User: The target is a glyoxalase/extradiol ring-cleavage dioxygenase.

Target sequence: MRPFHLALPCANLQETRAFYTNVLGCKVGREDETWVDLDLFGHQLVFHYCGGAVLEQYFNPVDKHQVPMPHFGVILKPQQFDELAARLRGNVNFVIEPCRRFKGTPGEQDTMFFHDNNGYALEFKAFEDDRFIFEPFVD

Starting minibinder: DDEREVRNYLRQLAIVYGLPLEEVEALARAHGAVDRELLRAVRRRAGFPPDESRETLADAFRRR

In silico complex, binder last:
């Protein structure tokens, strides 16, 4: 599987670099005066400074919660999810705290939501069985 | 609660800017609020560039 690529504008390039490296533990790839590449668990995430412009954030009420939109992130292995969640606790304010869902079913998964320093919503997930990332739930 | 959310935010600032938490907490007490002016003070203490504009992409397109 080939890495995903995402580019976003950011409010402050140095602050964004520091959030993703220091809070999330990402490594920096290439960088320049107005942009930075980050290794987001094997995927390429790029931030560009575009005069401080950022994307607007919305909320979707259809999931019984106010889910921030847009959101992005990575489906991690269970151990990677647990390590990241432990790193984040007490150091970010979660929109949805790390929790286990659909226990005892094929769709059993962990999820967490939080905002980065730009206000962008991040979601990380982990499935107990990776087959069910794309397979339908039978219940 | 508000107290837990403020604590988490100050810890996040300390981690992002590489400052001792007690320095960030002291700045927060001196400013009396968790706001943009606190963030500017933290940036100055850490040697980060000045605050940058937070315009939307719609605003940026309108300038073209």

Advisor: Every structure here, and every gain, loss or tie, is a computational estimate rather than a measurement.

User: How would binding shift with Y17K, R43M and P49D? The binder's Y17 hydrogen-bonds to target E15, R43 forms a salt bridge with it, and P49 rests against target Q14.

Advisor: It is predicted to weaken greatly, with no reliable pose. Removing both partners of E15 may be responsible, though the edits aren't separated. The starting design remains the incumbent.

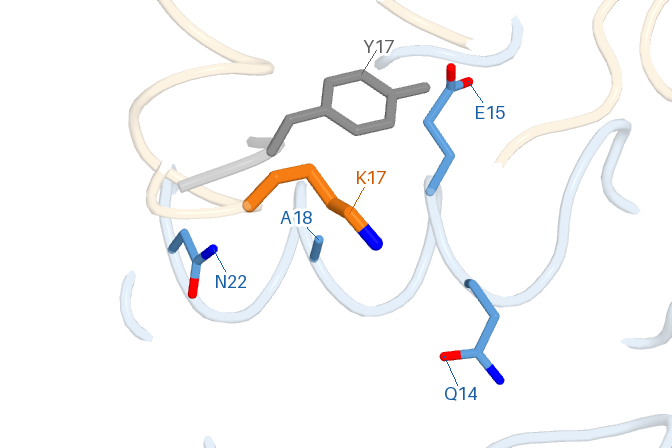
Y17K is overlaid on the starting pose near target E15 and A18, with the old side chain gray, the new one orange and target residues blue. Only one of the repeated predictions is pictured each time, with dashes for its possible hydrogen bonds; the description keeps to bonds found in a majority of the models.

User: Are E5R, N8M, R54M and L57I likely to reinforce the interaction? E5 and N8 hydrogen-bond to target N93, R54 to target N117's backbone, and L57 touches target A53 and L55.

Advisor: No, it is predicted to be badly undermined, and the candidate has no dependable placement. Methionine cannot replace the side-chain hydrogen bonds of N8 or R54, a possible cause.

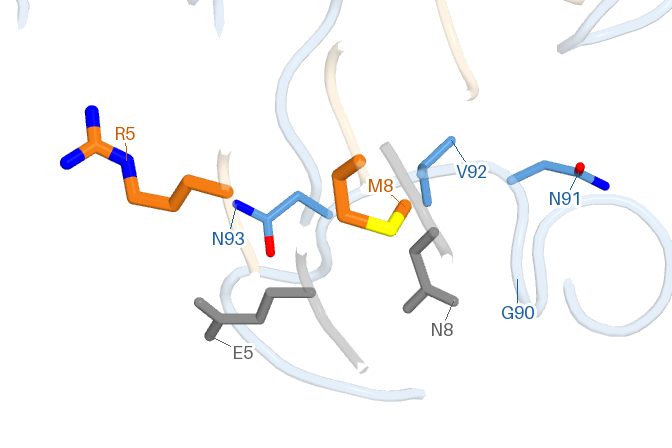
N8M and E5R are shown near target G90 and N93.

User: Would Q12M, I15L and A60L make the complex more or less stable? In helix 1, Q12 contacts target F19, and I15 target N22, V23 and N91. In helix 4, A60 grazes target A53.

Advisor: More stable, by prediction, so this becomes the incumbent. M12 keeps F19, L15 keeps V23, N91 and a backbone bond to N22, and L60 reaches target H115 and G119. The pose shifts, bringing binder T56 and L57 against target N118 and N117 while R54 and E55 lose their hydrogen bonds. Better nonpolar packing plausibly outweighs those losses.

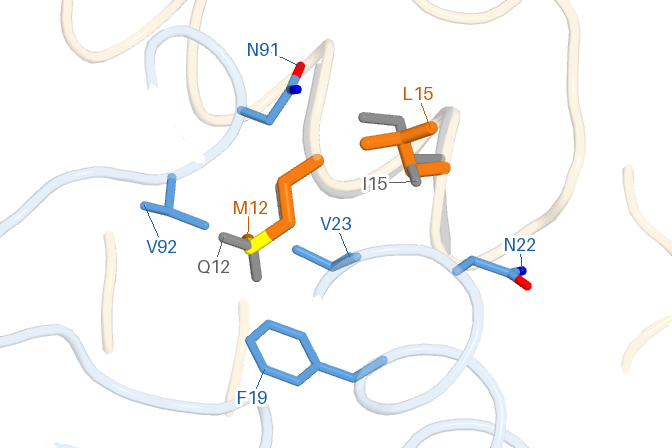
I15L and Q12M are shown with target F19, V23 and N91.

User: Does the E52K, S53G candidate show enhanced affinity? In this loop, E52 has no steady partner, while S53 hydrogen-bonds to target A11's backbone.

Advisor: No, predicted affinity is comparable, and the incumbent stays. K52 brushes target Y49 and G53's backbone bonds to it, perhaps just trading one hydrogen bond for another.

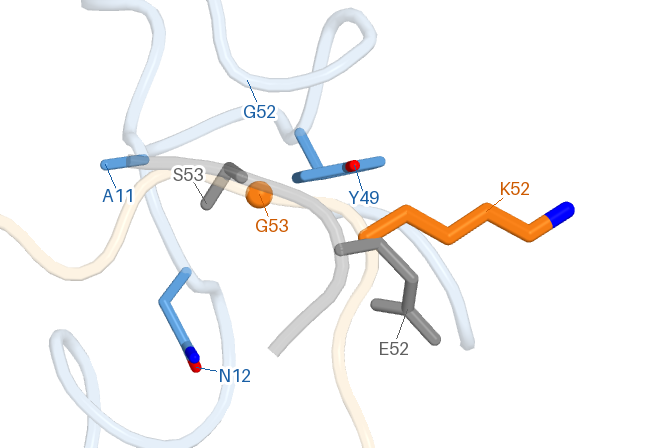
S53G and E52K appear with target A11 and Y49.

User: Quick check on S53G with T56P: gain, loss or wash? S53 bonds to target A11, and T56 lies against target N117 and N118.

Advisor: A predicted gain, and both carry forward. G53 has no steady contact, P56 nestles against A11 and N118, and binder L57 gains a backbone bond with N117. Since S53G also appeared in a tie, proline is the likelier contributor, possibly by stiffening the start of helix 4.

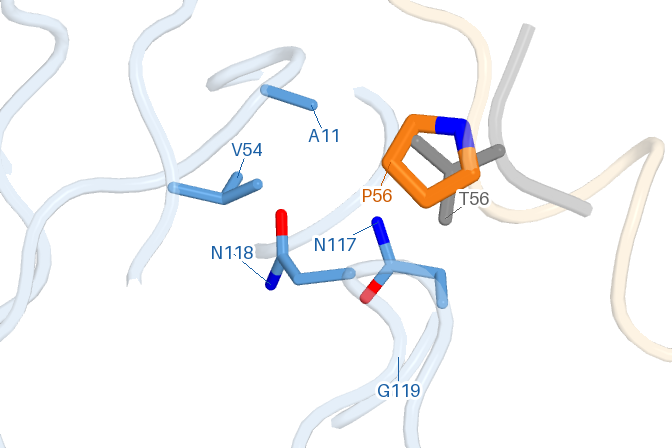
T56P is shown with target A11, N117 and N118.

User: Do E5R, L38M, E55D and A58L improve binding, or are they a liability? Only E5 steadily touches the target, at N93.

Advisor: They improve predicted binding and join the incumbent. R5 keeps the packing and backbone bond to N93, while M38 and L58 make no steady contact. D55 sits near the like-charged target E15, and binder L57 loses its E15 contact and backbone bond to target N117. These contacts don't explain the gain.

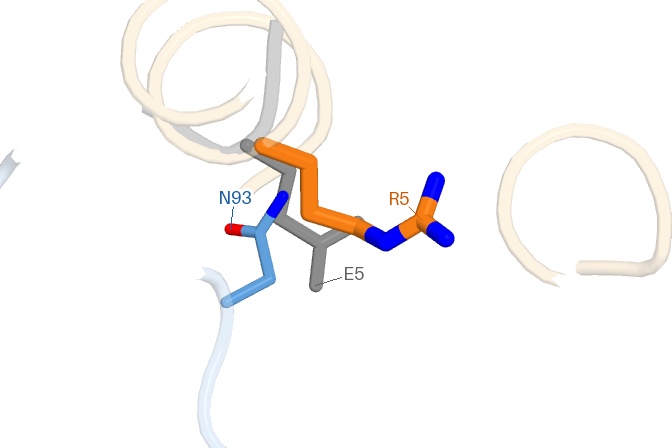
E5R appears beside target N93.

User: How would binding shift with R11L, M12T and F48S? R11 hydrogen-bonds to target G90 and N91, M12 meets target F19, and loop residue F48 lies against target Q14 and E15.

Advisor: It is expected to weaken sharply, and no trustworthy pose emerges. Leucine cannot make arginine's hydrogen bonds, and the two smaller, polar replacements probably sacrifice packing.

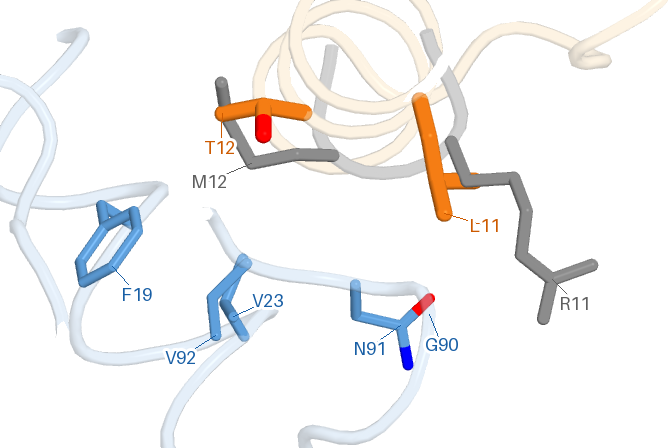
R11L and M12T are shown with target F19, G90 and N91.

User: Are D2E, A14S and R62L likely to reinforce the interaction? None of these positions steadily contacts the target.

Advisor: No, predicted binding is left about as is, and the incumbent stays. The replacements don't engage the target either, which probably explains the tie.

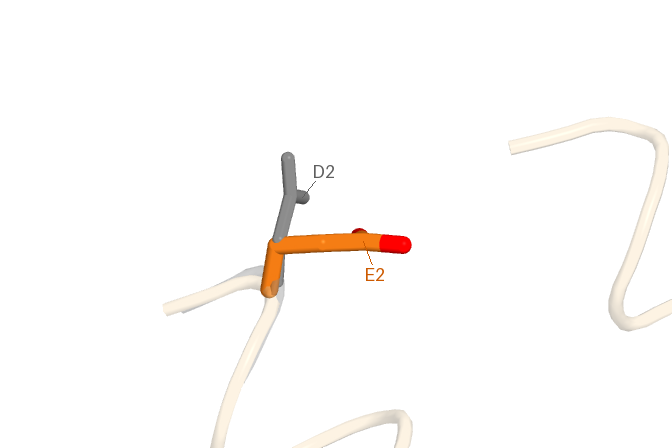
D2E is shown with no target residue nearby.

User: Would Y9R, M12E, R43P and L60F make the complex more or less stable? Y9 grazes target N93, M12 contacts target F19, R43 pairs with target E15, and L60 meets target H115 and G119.

Advisor: Much less stable, as modelled. R9 still grazes N93, E12 only skims F19 and nearby residues, and P43 and F60 lose steady contact. A charge beside an aromatic ring, a lost salt bridge and proline in helix 3 could all contribute.

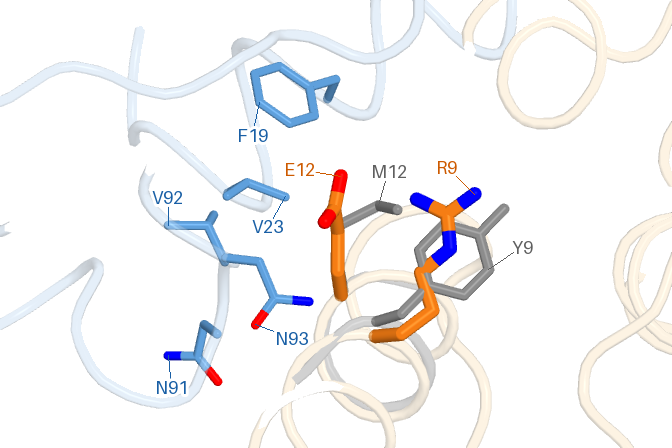
M12E and Y9R appear with target F19 and N93.

User: Does the N8I, P56S, F61P candidate show enhanced affinity? N8 hydrogen-bonds to target V92 and N93, P56 touches target A11, V54 and N118, and F61 brushes N93.

Advisor: No, predicted affinity is diminished. I8 fits against target G90 through N93 without hydrogen bonds, S56 trades its packing for a bond to target N117's backbone, and P61 has no steady contact. Losing N8's bonds may hurt, as may proline within helix 4.

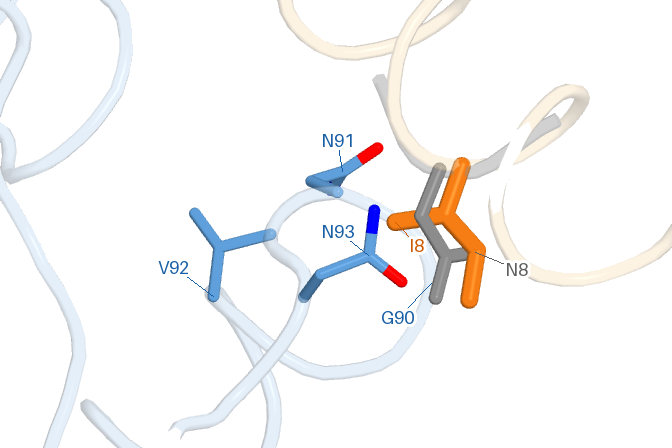
N8I is shown with target G90 through N93.

User: D2E, L21P and R62L, all at positions without steady target contact: gain, loss or wash?

Advisor: A predicted wash, so none is kept. They remain off the interface. Binder V16 picks up target E15 and L57 regains its backbone bond to target N117, apparently without net benefit.

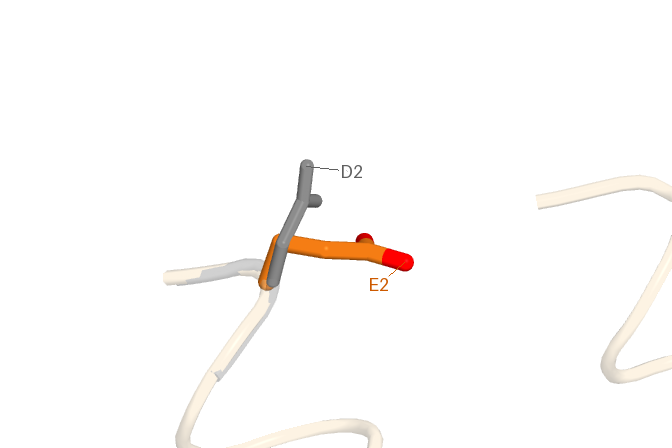
D2E appears with no target residue in range.

User: Do R11K, V16T and L57V improve binding, or are they a liability? R11 bonds to target G90 and N91, V16 touches target F19, and L57 target N117.

Advisor: They are a predicted liability. K11 keeps the G90 hydrogen bond but loses the one to N91, T16 adds target A18 and N22, and V57 retains N117. Binder N8 also loses its bond to target V92, and L15 its contact with target V23, suggesting helix 1 sits less well.

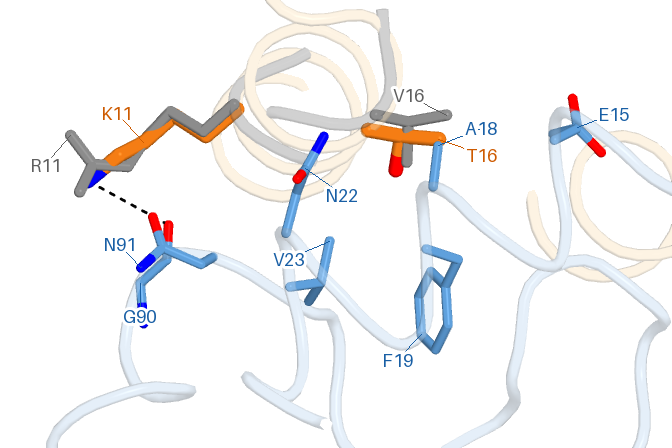
V16T and R11K are shown with target F19, N22, G90 and N91.

User: How would binding shift with N8L, P56S, L57K and L60T? N8 bonds to target V92 and N93, while the others hold helix 4 against the target around A11, N117 and H115.

Advisor: It is predicted to weaken greatly. The pose shifts, L8 makes contact without hydrogen bonds, and S56, K57 and T60 all disengage. That patch seems to prefer nonpolar partners.

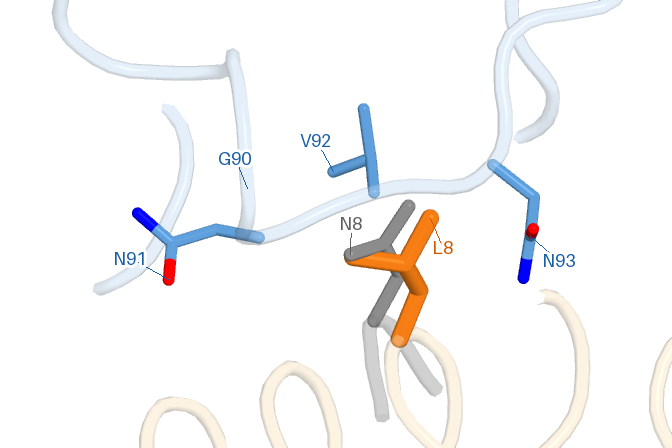
N8L appears with target G90, V92 and N93.

User: Are A14S and L27I, in helices 1 and 2, likely to reinforce the interaction? Neither position has a steady target partner.

Advisor: No, computed binding hardly moves, and the incumbent stands. Both new side chains stay off the interface, presumably leaving it undisturbed.

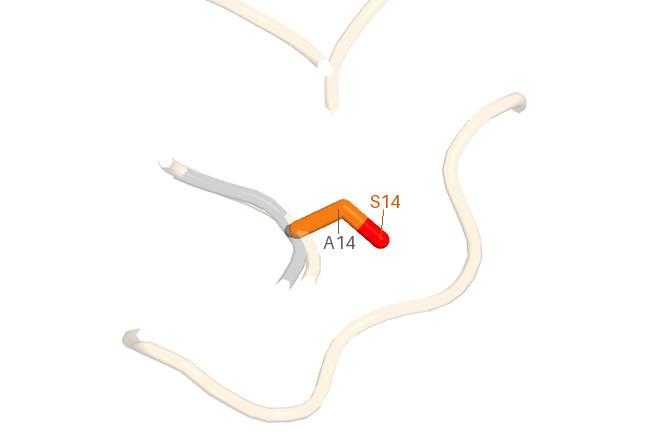
A14S is shown without any nearby target residue.

User: Would R4Q, R11Y, Y17N and L57N make the complex more or less stable? R4 grazes target N93, R11 bonds to target G90 and N91, Y17 to target E15, and L57 touches target N117.

Advisor: Far less stable, by prediction. Without a reliable pose the new contacts are unknown, but disturbing several anchors at once is a plausible cause.

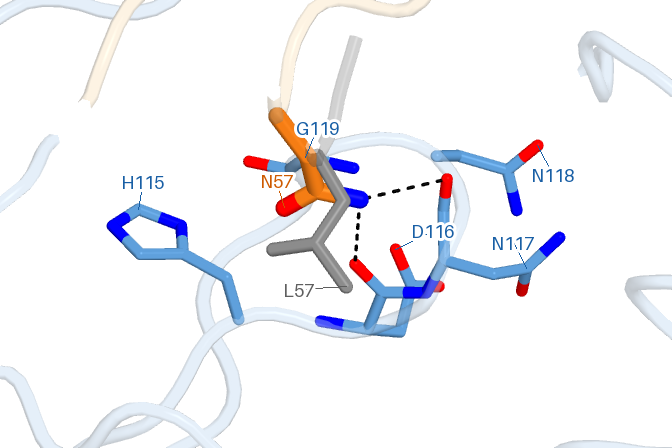
L57N is shown with target H115 through G119.

User: Does the L15I, P49R, P56E, L60I candidate show enhanced affinity? L15 contacts target V23 and N91, and P49 brushes target Q14. P56 meets target A11, V54 and N118, and L60 target H115 and G119.

Advisor: No, modelled affinity is diminished. Those contacts all persist, and I60 even adds target N117, so they don't explain the loss. Giving up proline's rigidity, or placing beta-branched isoleucines in helices, might matter.

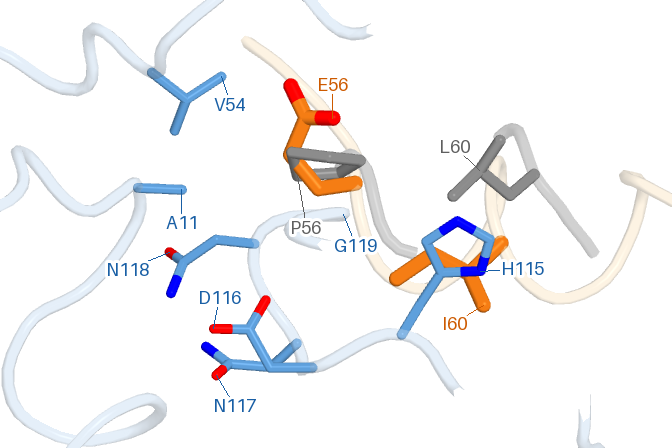
P56E and L60I appear with target A11, V54, H115 and G119.

User: A14S with E52K, neither position steadily touching the target: gain, loss or wash?

Advisor: A computed wash, leaving the incumbent in place. Binder V16 gains contact with target E15, but S14 and K52 find no partner, so the charge reversal probably goes unfelt.

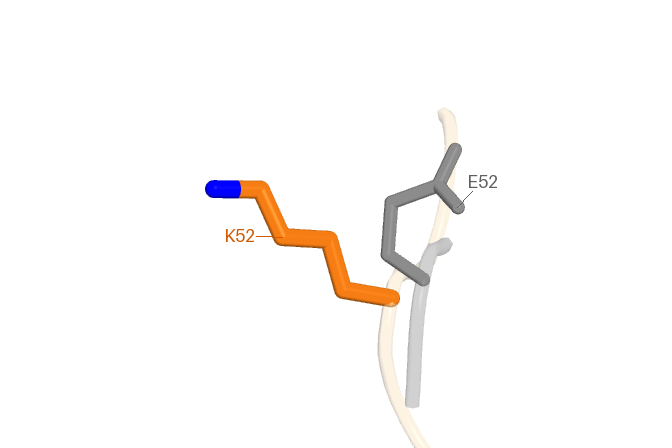
E52K is shown with no target residue close by.

User: Do R5G and R43V improve binding, or are they a liability? R5 leans on target N93 and bonds to it through the backbone, while R43 pairs with target E15.

Advisor: They are a predicted liability. G5 keeps only the backbone bond, and V43 loses the salt bridge. Binder R11 and F48 also stop packing against target G90 and E15, respectively. Either edit could be responsible.

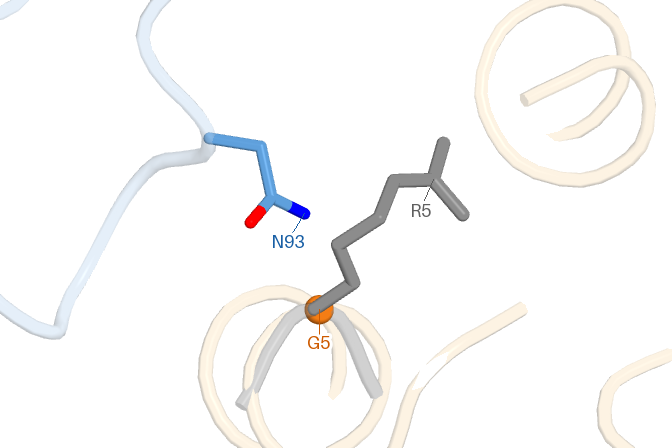
R5G appears beside target N93.

User: Which design comes out best overall?

Advisor: The incumbent carrying E5R, Q12M, I15L, L38M, S53G, E55D, T56P, A58L and A60L. It is predicted to bind far better than the start, with a confidently modelled interface.

Final sequence: DDERRVRNYLRMLALVYGLPLEEVEALARAHGAVDREMLRAVRRRAGFPPDEGRDPLLDLFRRR

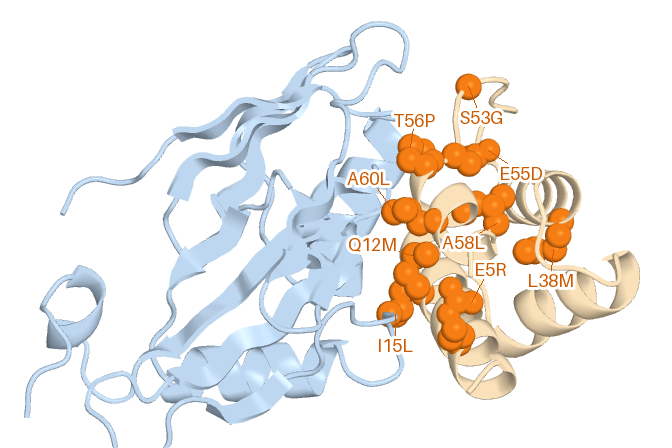
The final complex shows the target in pale blue and the binder in pale orange, with side chains changed from the start as orange spheres.

User: What does this target want from a binder?

Advisor: Since the edits come in groups, individual preferences are inferences. On binder helix 1, the predictions favor hydrogen-bonding side chains, N8 and R11, facing target G90 through N93, and nonpolar M12, L15 and V16 over target F19 and V23. Target E15 is best served by a hydrogen bond from Y17, a salt bridge from R43 and aromatic packing from F48. On helix 4, they favor P56 against target A11, V54 and N118, with leucines at 57 and 60 against target N117, H115 and G119.

The predictions disfavor candidates that make binder positions 8 or 11 nonpolar, remove E15's partners, or put charged or small polar residues at 12, 56, 57 or 60. Even conservative swaps at the interface can cost predicted affinity, while edits confined to positions away from it change little.